The target is a bacterial transcriptional regulator of the BadM/Rrf2 family. The site is a mostly helical surface where acidic side chains and arginines lie among leucines and alanines. The binder is a nanobody, with its CDR1, CDR2 and CDR3 loops facing this surface. All structures and binding outcomes here are computed predictions, not measurements.

Target sequence: MPLYGASVEYALHTLLNLALAPPGTAPSARDLADFQRLPVPFIQKLLTQLEKAGLVTGAEGIRGGWRMARAANAITVLDVADAAKGDDALFKCRNIRARCALWDDASPPQAAVSGVCSIHAVMLSAEAAMRQELAAHTLADIVDRVTDKSSAAFPTVAANWFDNRSANRRGGVFTGDNRD

Starting nanobody: EVQLVESGGGLVQPGGSLRLSCAASGFLVSGYAMAWFRQAPGKEREGVSGIRGYNGSTYYADSVKGRFTISSDNAKNTVYLQMNSLRPEDTAVYYCARIPGGALDILDPRDAKYWGKGTLVTVSS

Computed backbone of the complex, before any changes:
């Protein structure tokens, strides 16, 4: 079981897509879901979590869509992870000292279970180190990496894809066979 | 389990100083954002100062800027608020809170999930 659920990865991809989309296109939840090949309800929930955290802003109405609420260099990977996962602990104490065979399900001595056990202390230190690493990287760092590594085609093709979806949304109902 | 325990409140004369402590357990302050809030009688809870432990950034409300200093001691897993040049208007119950990493305004009390029980600061002649 991964320490972070799939929603963190999809949130990063959603924000990357918003950063690559041409200004003014304001991709809809359907556009973002279709690009990633994910269910629309899943992307809707994710966008709501990101909006609550102040990372994206939605617009209402027939021309509605989503855009980033902060510049890409002001969004850390940690910001995204916390928004998508919530503030729950990455590691939970199993309370083994209190439940182990030494006590036969009787009440353990308080000295044996006081404070944070040494194993849990290591796990808390690992959590803090992981959070510091995620905070050291911004969405802009990811955008730069994608732009530098990919052929000039991928960012342009992605931008055109969202631009075409935005144009079709403004134009109303599809009436032809261009929906393949 | 996350716990936050404040201490260091008390009665002090105007112009005096106090240092508040927030001892954290269940997580390391070096990986999280922490903030101090205060609530005077009949008023809403307001942000005072915050620190993002994972990058060291600090934040202050305009009303306390230059008088209060937030810091942390990672070895003691404790956040401090040094309050200097205290005024009667600083009289309040002071609360320590942990703030989610995605919060836009670390001093917005609506974003906090975990709170301490508070420590009373009274500034009176």
């Amino acid at each position: 079981m991964p320490l972070y659920g799939a929603s963190v990865e999809y949130a990063l991809h959603t924000l990357l897509n918003l950063a690559l989309a041409p200004p003014g296109t304001a991709p809809s939840a359907r556009d973002l879901a279709d690009f990633q090949r994910l269910p629309v309800p899943f992307i809707q929930k994710l966008l709501t979590q990101l909006e609550k955290a102040g990372l994206v802003t939605g617009a209402e109405g027939i021309r509605g869509g989503w855009r980033m609420a902060r510049a890409a260099n002001a969004i850390t990977v940690l910001d995204v992870a916390d928004a998508a996962k919530g503030d729950d602990a990455l590691f939970k104490c199993r309370n083994i000292r209190a439940r182990c065979a030494l006590w036969d399900d009787a009440s353990p001595p308080q000295a044996a279970v006081s404070g944070v056990c040494s194993i849990h202390a290591v796990m808390l230190s690992a959590e803090a180190a992981m959070r510091q690493e995620l905070a050291a990287h911004t969405l802009a760092d990811i955008v730069d990496r994608v732009t530098d590594k990919s052929s000039a085609a991928f960012p342009t093709v992605a931008a055109n894809w969202f631009d075409n979806r935005s144009a079709n949304r403004r134009g109303g109902v599809f009436t032809g066979d261009n929906r393949d | 389990e996350v716990q936050l325990v404040e201490s260091g409140g008390g009665l002090v004369q105007p112009g005096g100083s106090l240092r508040l402590s927030c001892a954290a357990s269940g997580f390391l302050v070096s990986g999280y954002a922490m903030a101090w809030f205060r609530q005077a009688p009949g008023k809403e809870r307001e942000g005072v100062s915050g620190i993002r432990g994972y990058n060291g950034s600090t934040y202050y409300a305009d009303s306390v800027k230059g008088r209060f200093t937030i810091s942390s001691d990672n070895a003691k897993n404790t956040v401090y608020l040094q309050m200097n040049s205290l005024r009667p208007e600083d009289t309040a119950v002071y609360y320590c809170a942990r703030i989610p990493g995605g919060a836009l305004d670390i001093l917005d009390p609506r974003d906090a999930k975990y709170w301490g029980k508070g420590t009373l600061v009274t500034v009176s002649s």

Residues are numbered sequentially along each chain, not by an antibody scheme. Every swap is in the binder, and each candidate is made from and compared with the best design so far.

## G31I and Y32K

In CDR1, the Gly31 backbone hydrogen-bonds to target Arg131, while Tyr32 hydrogen-bonds to target Glu127 and rests against both residues. What do G31I and Y32K do?

The predicted effect is negative, and the starting design stays. No reliable pose emerges. A branched isoleucine may crowd the helix, or lysine may be a poor substitute for a ring beside a positively charged arginine.

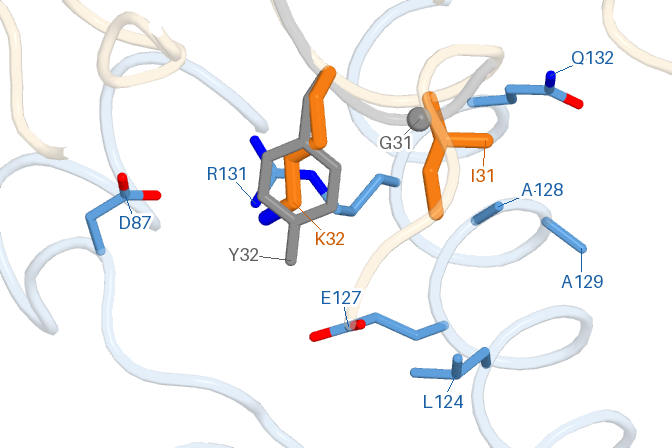
G31I and Y32K are laid onto the earlier pose near target Glu127 and Arg131, with old side chains gray, new ones orange and target residues blue. Each close-up shows one of several predicted models, with close polar atoms joined by dashes; the discussion ignores those that don't recur across predictions.

## L28Y and L104N

Leu28 in CDR1 lies against target Leu124, Ser125 and Ala128, and Leu104 in CDR3 against target Arg70. What follows from L28Y and L104N?

The predicted effect is neutral, so neither is kept. Tyr28 retains the contacts with Leu124 and Ser125 but not Ala128, and Asn104 hydrogen-bonds to Arg70. Binder Tyr32 also stops packing against target Glu127. The new bond may roughly offset the lost packing.

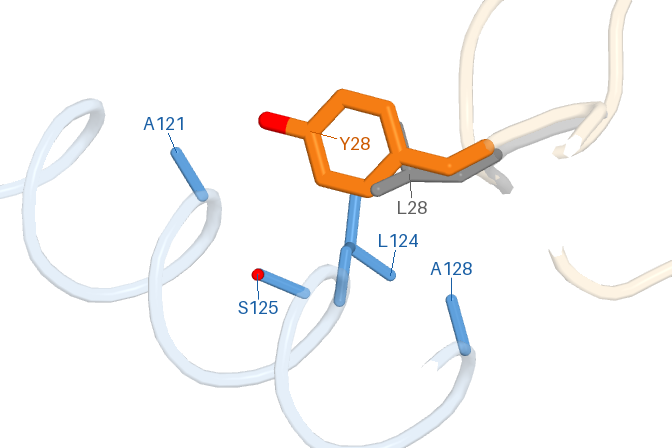
L28Y is shown beside target Leu124, Ser125 and Ala128.

## G31S and G102A

Binder Gly31 and Gly102 make backbone hydrogen bonds to target Arg131 and Arg70, respectively. What happens when G31S and G102A give them small side chains?

This candidate has a negative predicted effect and is dropped. Its placement on the target is uncertain. Glycine permits close approaches and unusual backbone angles, which at least one of these positions may be using.

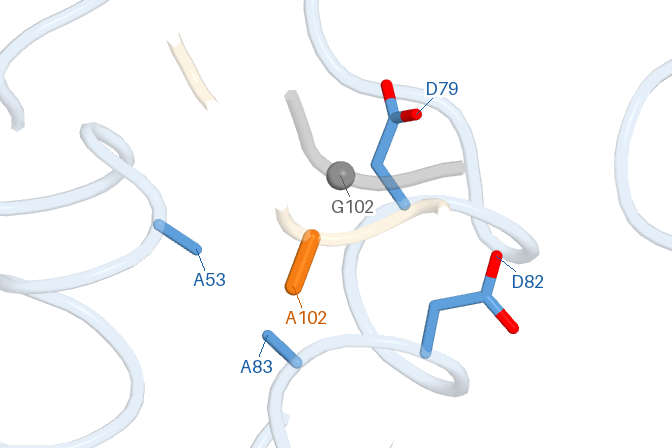
G102A appears with target Ala53, Asp79, Asp82 and Ala83.

## G26F and F27W

Gly26 and Phe27, early in CDR1, only graze target Leu124. How does the design respond to G26F and F27W?

The effect on predicted binding is negative, leaving the starting design in place. There is no dependable pose to inspect, but the added aromatic bulk could distort the loop.

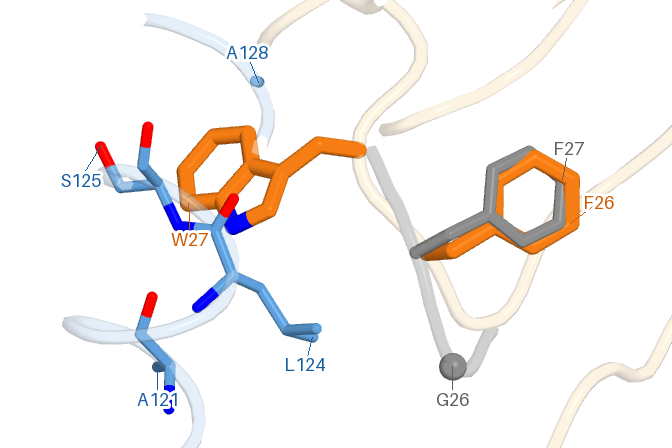
G26F and F27W are overlaid on the earlier pose near target Ala121, Leu124 and Ser125.

## Y32F and G101S

Binder Tyr32 packs against target Glu127 and Arg131 and hydrogen-bonds to the former. In CDR3, the Gly101 backbone bonds to target Asp82. What comes of Y32F and G101S?

The predicted effect is positive, and this becomes the best design so far. Phe32 loses the hydrogen bond but keeps the packing. Ser101 touches target Leu78 and hydrogen-bonds to both Asp79 and Asp82. A small hydroxyl donor suits neighbouring carboxylates and may explain the gain, although the two swaps are not tested separately.

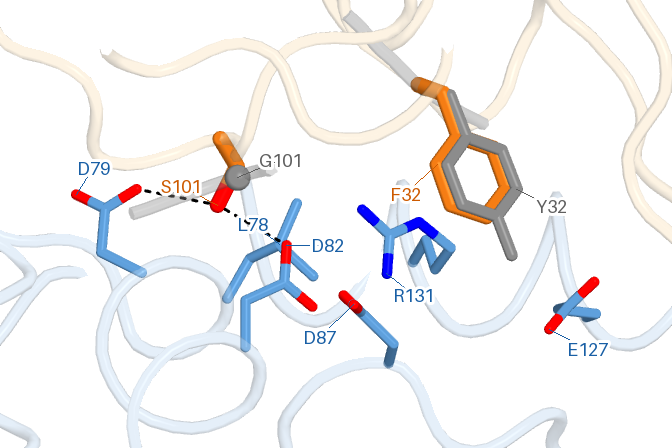
G101S and Y32F are shown with target Leu78, Asp79, Asp82, Glu127 and Arg131.

## F27N and S101H

Binder Phe27 now brushes target Leu124 and Glu127, while Ser101 engages target Leu78, Asp79 and Asp82. Where do F27N and S101H lead?

They have a strongly negative predicted effect and are discarded. No convincing complex is found. Histidine may be too large for serine's place, and losing the ring at 27 could also unsettle CDR1.

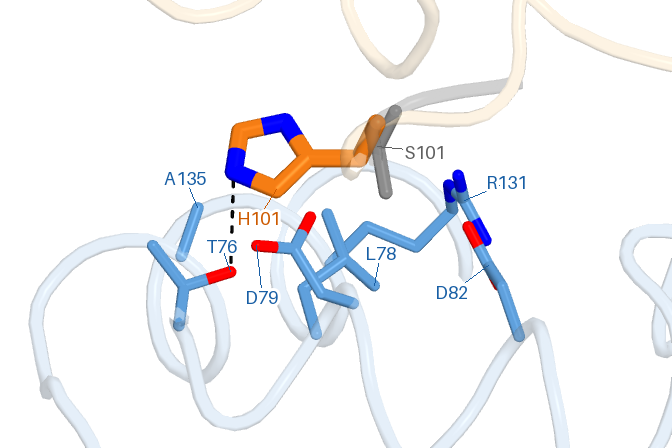
S101H is drawn among target Leu78, Asp79 and Asp82.

## G31A and S101N

Binder Gly31 bonds through its backbone to target Arg131, and Ser101 bonds to target Asp79 and Asp82. How do G31A and S101N fare?

The predicted effect is negative by a wide margin, so both swaps are left behind. The pose is unresolved. Asparagine can donate hydrogen bonds, but perhaps not with serine's geometry, and even a methyl group may crowd position 31.

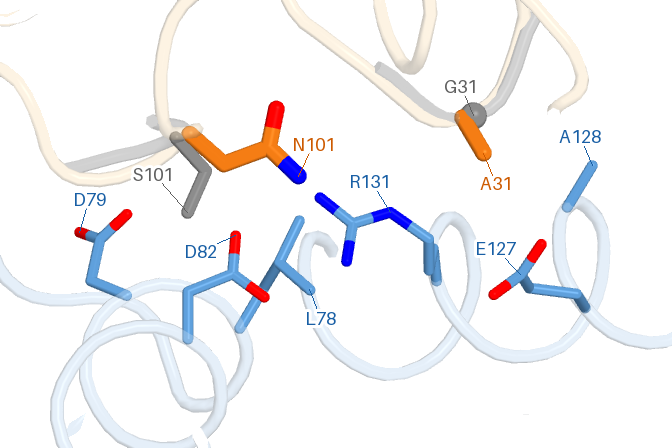
S101N and G31A are laid onto the earlier pose near target Asp79, Asp82, Ala128 and Arg131.

## F27L and S101P

What about F27L and S101P, which replace a ring skimming target Leu124 and Glu127 and the serine bonded to target Asp79 and Asp82?

A large negative effect is predicted, and the best design so far stands. The binder has no trustworthy placement. Proline lacks both a hydroxyl and a backbone NH, so it probably leaves the aspartates without a donor. Leucine's share in the result is unknown.

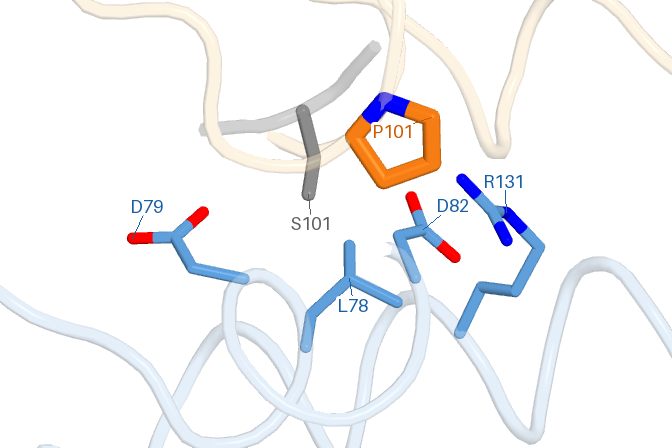
S101P is overlaid on the earlier pose beside target Leu78, Asp79 and Asp82.

## S101R and K113Y

In CDR3, Ser101 meets target Leu78, Asp79 and Asp82, and Lys113 packs against target Asp87 and forms a salt bridge with it. What is the result of S101R and K113Y?

The predicted effect is sharply negative, and neither swap survives. No clear binding mode appears. Arginine complements aspartate in charge but may be too long to fit here, while tyrosine cannot preserve the salt bridge.

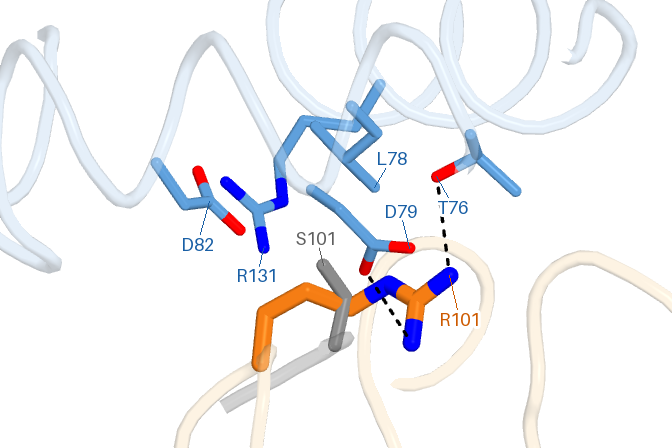
S101R appears near target Leu78, Asp79, Asp82 and Arg131.

## G26L and G31H

Binder Gly26 scarcely reaches target Leu124, whereas Gly31 has a backbone bond to target Arg131. How does CDR1 take G26L and G31H?

The pair is strongly negative in its predicted effect and is set aside. Without a settled pose the cause is uncertain, though replacing two glycines could restrict the shape the loop needs.

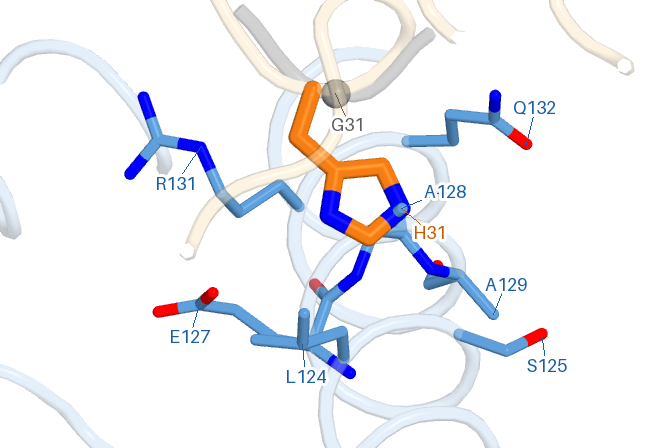
G31H is laid onto the earlier pose by target Glu127, Ala128 and Arg131.

## L28F and S30D

Binder Leu28 covers target Leu124, Ser125 and Ala128, and the Ser30 backbone hydrogen-bonds to target Gln132. What do L28F and S30D bring?

Their predicted effect is very negative, so they are not carried forward. The contacts cannot be read reliably. Since a tyrosine ring is tolerated at 28 in an earlier candidate, suspicion falls more on the new charge at 30, without proof.

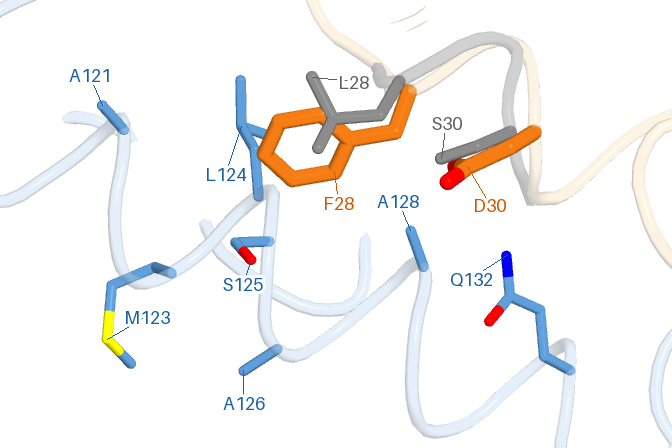
L28F and S30D are overlaid on the earlier pose near target Leu124, Ser125, Ala128 and Gln132.

## F27Y and G102Y

Binder Phe27 lightly touches target Leu124 and Glu127, and Gly102 offers a backbone hydrogen bond to target Arg70. What happens with F27Y and G102Y?

The predicted effect is strongly positive, and both swaps enter the best design so far. Tyr27 remains peripheral. Tyr102 packs against target Ala53, Asp79, Asp82 and Ala83, keeps the backbone bond to Arg70 and adds one to Asp79. The short alanine side chains plausibly leave room for a ring to cover surface that glycine cannot, making 102 the likelier source of the gain.

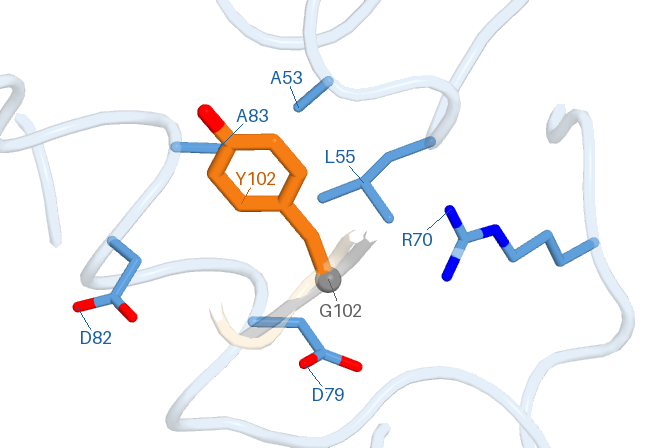
G102Y is shown with target Ala53, Arg70, Asp79, Asp82 and Ala83.

## G31F and L104E

The backbone of binder Gly31 bonds to target Arg131, and Leu104 leans on target Arg70. How does a candidate with G31F and L104E compare?

It shows a large negative predicted effect and is dropped. No credible pose results. Glutamate could in principle pair with Arg70, but phenylalanine may keep CDR1 away from the helix. Every candidate replacing Gly31 has lost ground, though always with a second swap present.

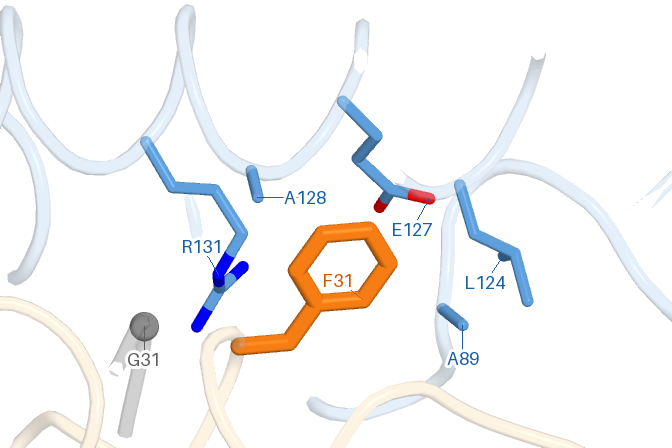
G31F is drawn beside target Leu124, Glu127, Ala128 and Arg131.

## L28K and Y54F

Binder Leu28 sits on target Leu124, Ser125 and Ala128, and Tyr54 in CDR2 on target Leu78, Gln132 and Ala135. What follows from L28K and Y54F?

The effect on modelled binding is heavily negative, and neither is retained. The complex is too uncertain to interpret. Putting a charge on a largely nonpolar patch seems a likelier cause than removing a hydroxyl.

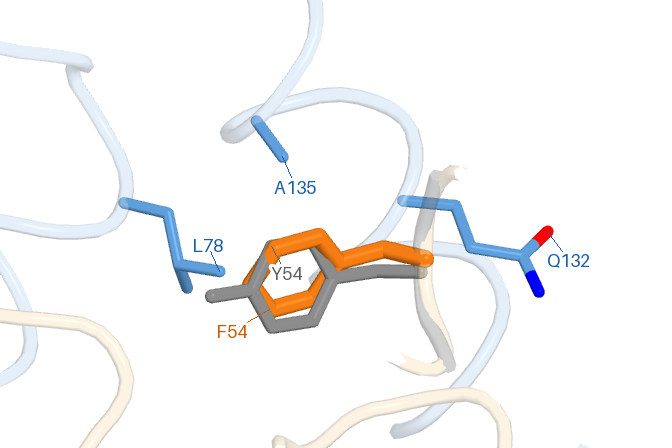
Y54F is laid onto the earlier pose with target Leu78, Gln132 and Ala135.

## Y54F and K113H

Binder Tyr54 contacts target Leu78, Gln132 and Ala135, while Lys113 has no consistent partner in the best design so far. What if Y54F is paired with K113H?

The predicted effect is negligible, and the swaps are not adopted. Phe54 keeps the same packing, and His113 touches and hydrogen-bonds to target Asp87 without evident benefit. The hydroxyl at 54 thus looks dispensable, which points to L28K as the trouble in the previous candidate.

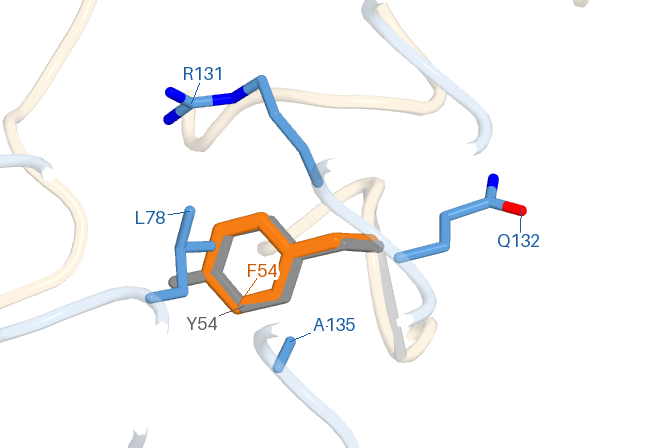
Y54F appears with target Leu78, Arg131, Gln132 and Ala135.

## Y27F and Y102F

Binder Tyr27 grazes target Leu124 and Glu127, and Tyr102 lies on target Ala53, Asp79, Asp82 and Ala83. What does removing their hydroxyls with Y27F and Y102F do?

The prediction is essentially neutral, so both tyrosines stay. Phe27 still brushes Leu124, and Phe102 preserves the packing and the backbone bonds to target Arg70 and Asp79. This suggests that the earlier gain comes from the ring at 102, with neither hydroxyl needed.

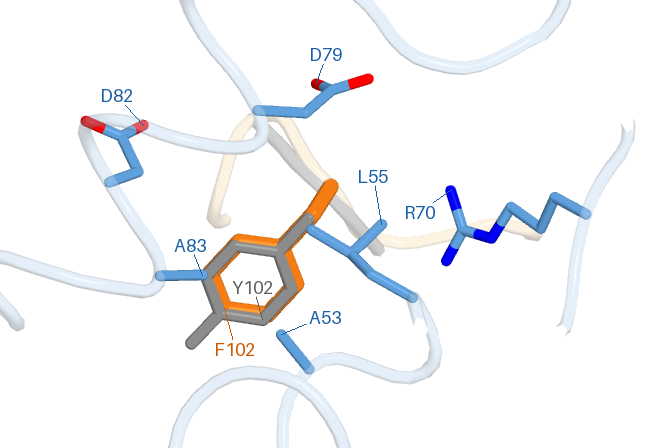
Y102F is shown among target Ala53, Arg70, Asp79, Asp82 and Ala83.

## S101P and Y102F

Binder Ser101 and Tyr102 both engage target Asp79 and Asp82, with the ring also reaching Ala53 and Ala83. How do S101P and Y102F work out together?

The predicted effect is strongly negative, and the candidate is rejected. The modelled binder takes a different pose, with Pro101 against target Thr147 and Pro155, and Phe102 against target Leu20, Ala21, Pro22, Pro23 and Pro155. Because Phe102 is tolerated in the previous candidate, proline is the probable cause, perhaps through loss of the bonds to the aspartates.

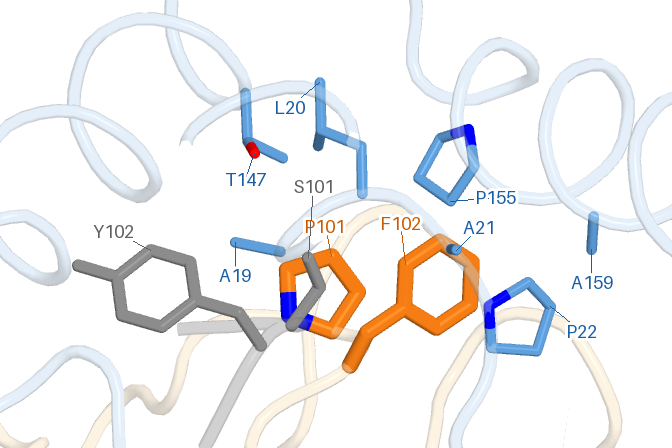
Y102F and S101P are shown near target Leu20, Pro22, Thr147 and Pro155, with the old binder laid onto the new pose.

## F32L and Y102H

Binder Phe32 rests on target Glu127 and Arg131, and Tyr102 on target Ala53, Asp79, Asp82 and Ala83. What comes of F32L and Y102H?

A large negative effect is predicted, and neither is kept. No well-defined pose is obtained. Leucine lacks a flat face to lay against arginine, and histidine is smaller and more polar than phenylalanine, so either swap could weaken the modelled packing.

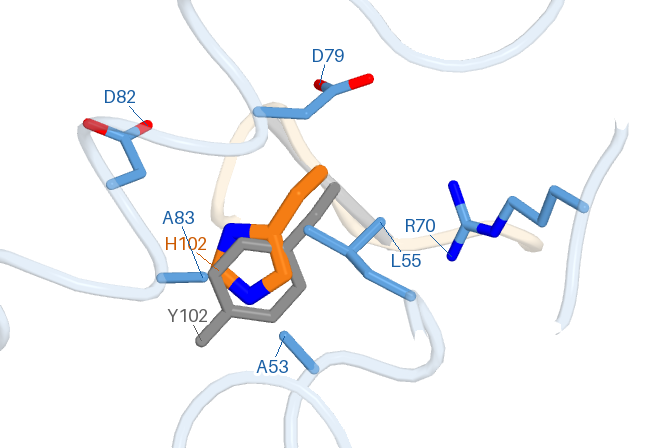
Y102H is overlaid on the earlier pose near target Ala53, Asp79, Asp82 and Ala83.

## What the predictions favor

The best design overall carries F27Y, Y32F, G101S and G102Y. Its predicted binding is far better than that of the starting nanobody, and its interface is modelled with confidence.

Final nanobody: EVQLVESGGGLVQPGGSLRLSCAASGYLVSGFAMAWFRQAPGKEREGVSGIRGYNGSTYYADSVKGRFTISSDNAKNTVYLQMNSLRPEDTAVYYCARIPSYALDILDPRDAKYWGKGTLVTVSS

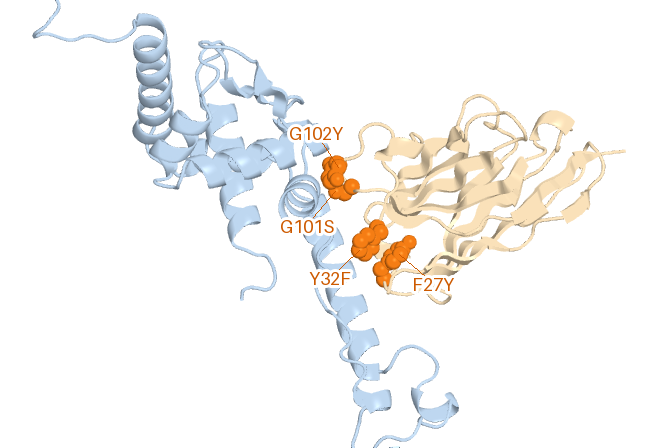
The whole final complex is shown with the target pale blue, the binder pale orange and the side chains that differ from the start as orange spheres.

In CDR3, the predictions favor a small hydrogen-bond donor, serine, at 101, facing target Asp79 and Asp82. Beside it they favor tyrosine or phenylalanine at 102, covering target Ala53 and Ala83 while the backbone bonds to Arg70 and Asp79. Binder Leu104 adds packing against that same arginine.

In CDR1, they favor leucine at 28 against target Leu124, with tyrosine tolerated, and an aromatic ring at 32 against target Glu127 and Arg131. Binder Ser30 and Gly31 supply backbone bonds to target Gln132 and Arg131 and are best left alone. In CDR2, either tyrosine or phenylalanine at 54 serves against target Leu78, Gln132 and Ala135.

Since the swaps come in pairs, the warnings are inferences. The predictions argue against any side chain at binder position 31, proline or larger residues at 101, lysine at 28, aspartate at 30 and added bulk at 26. They favor keeping small residues where the loops run close to the helices, and placing rings where the target leaves room for them.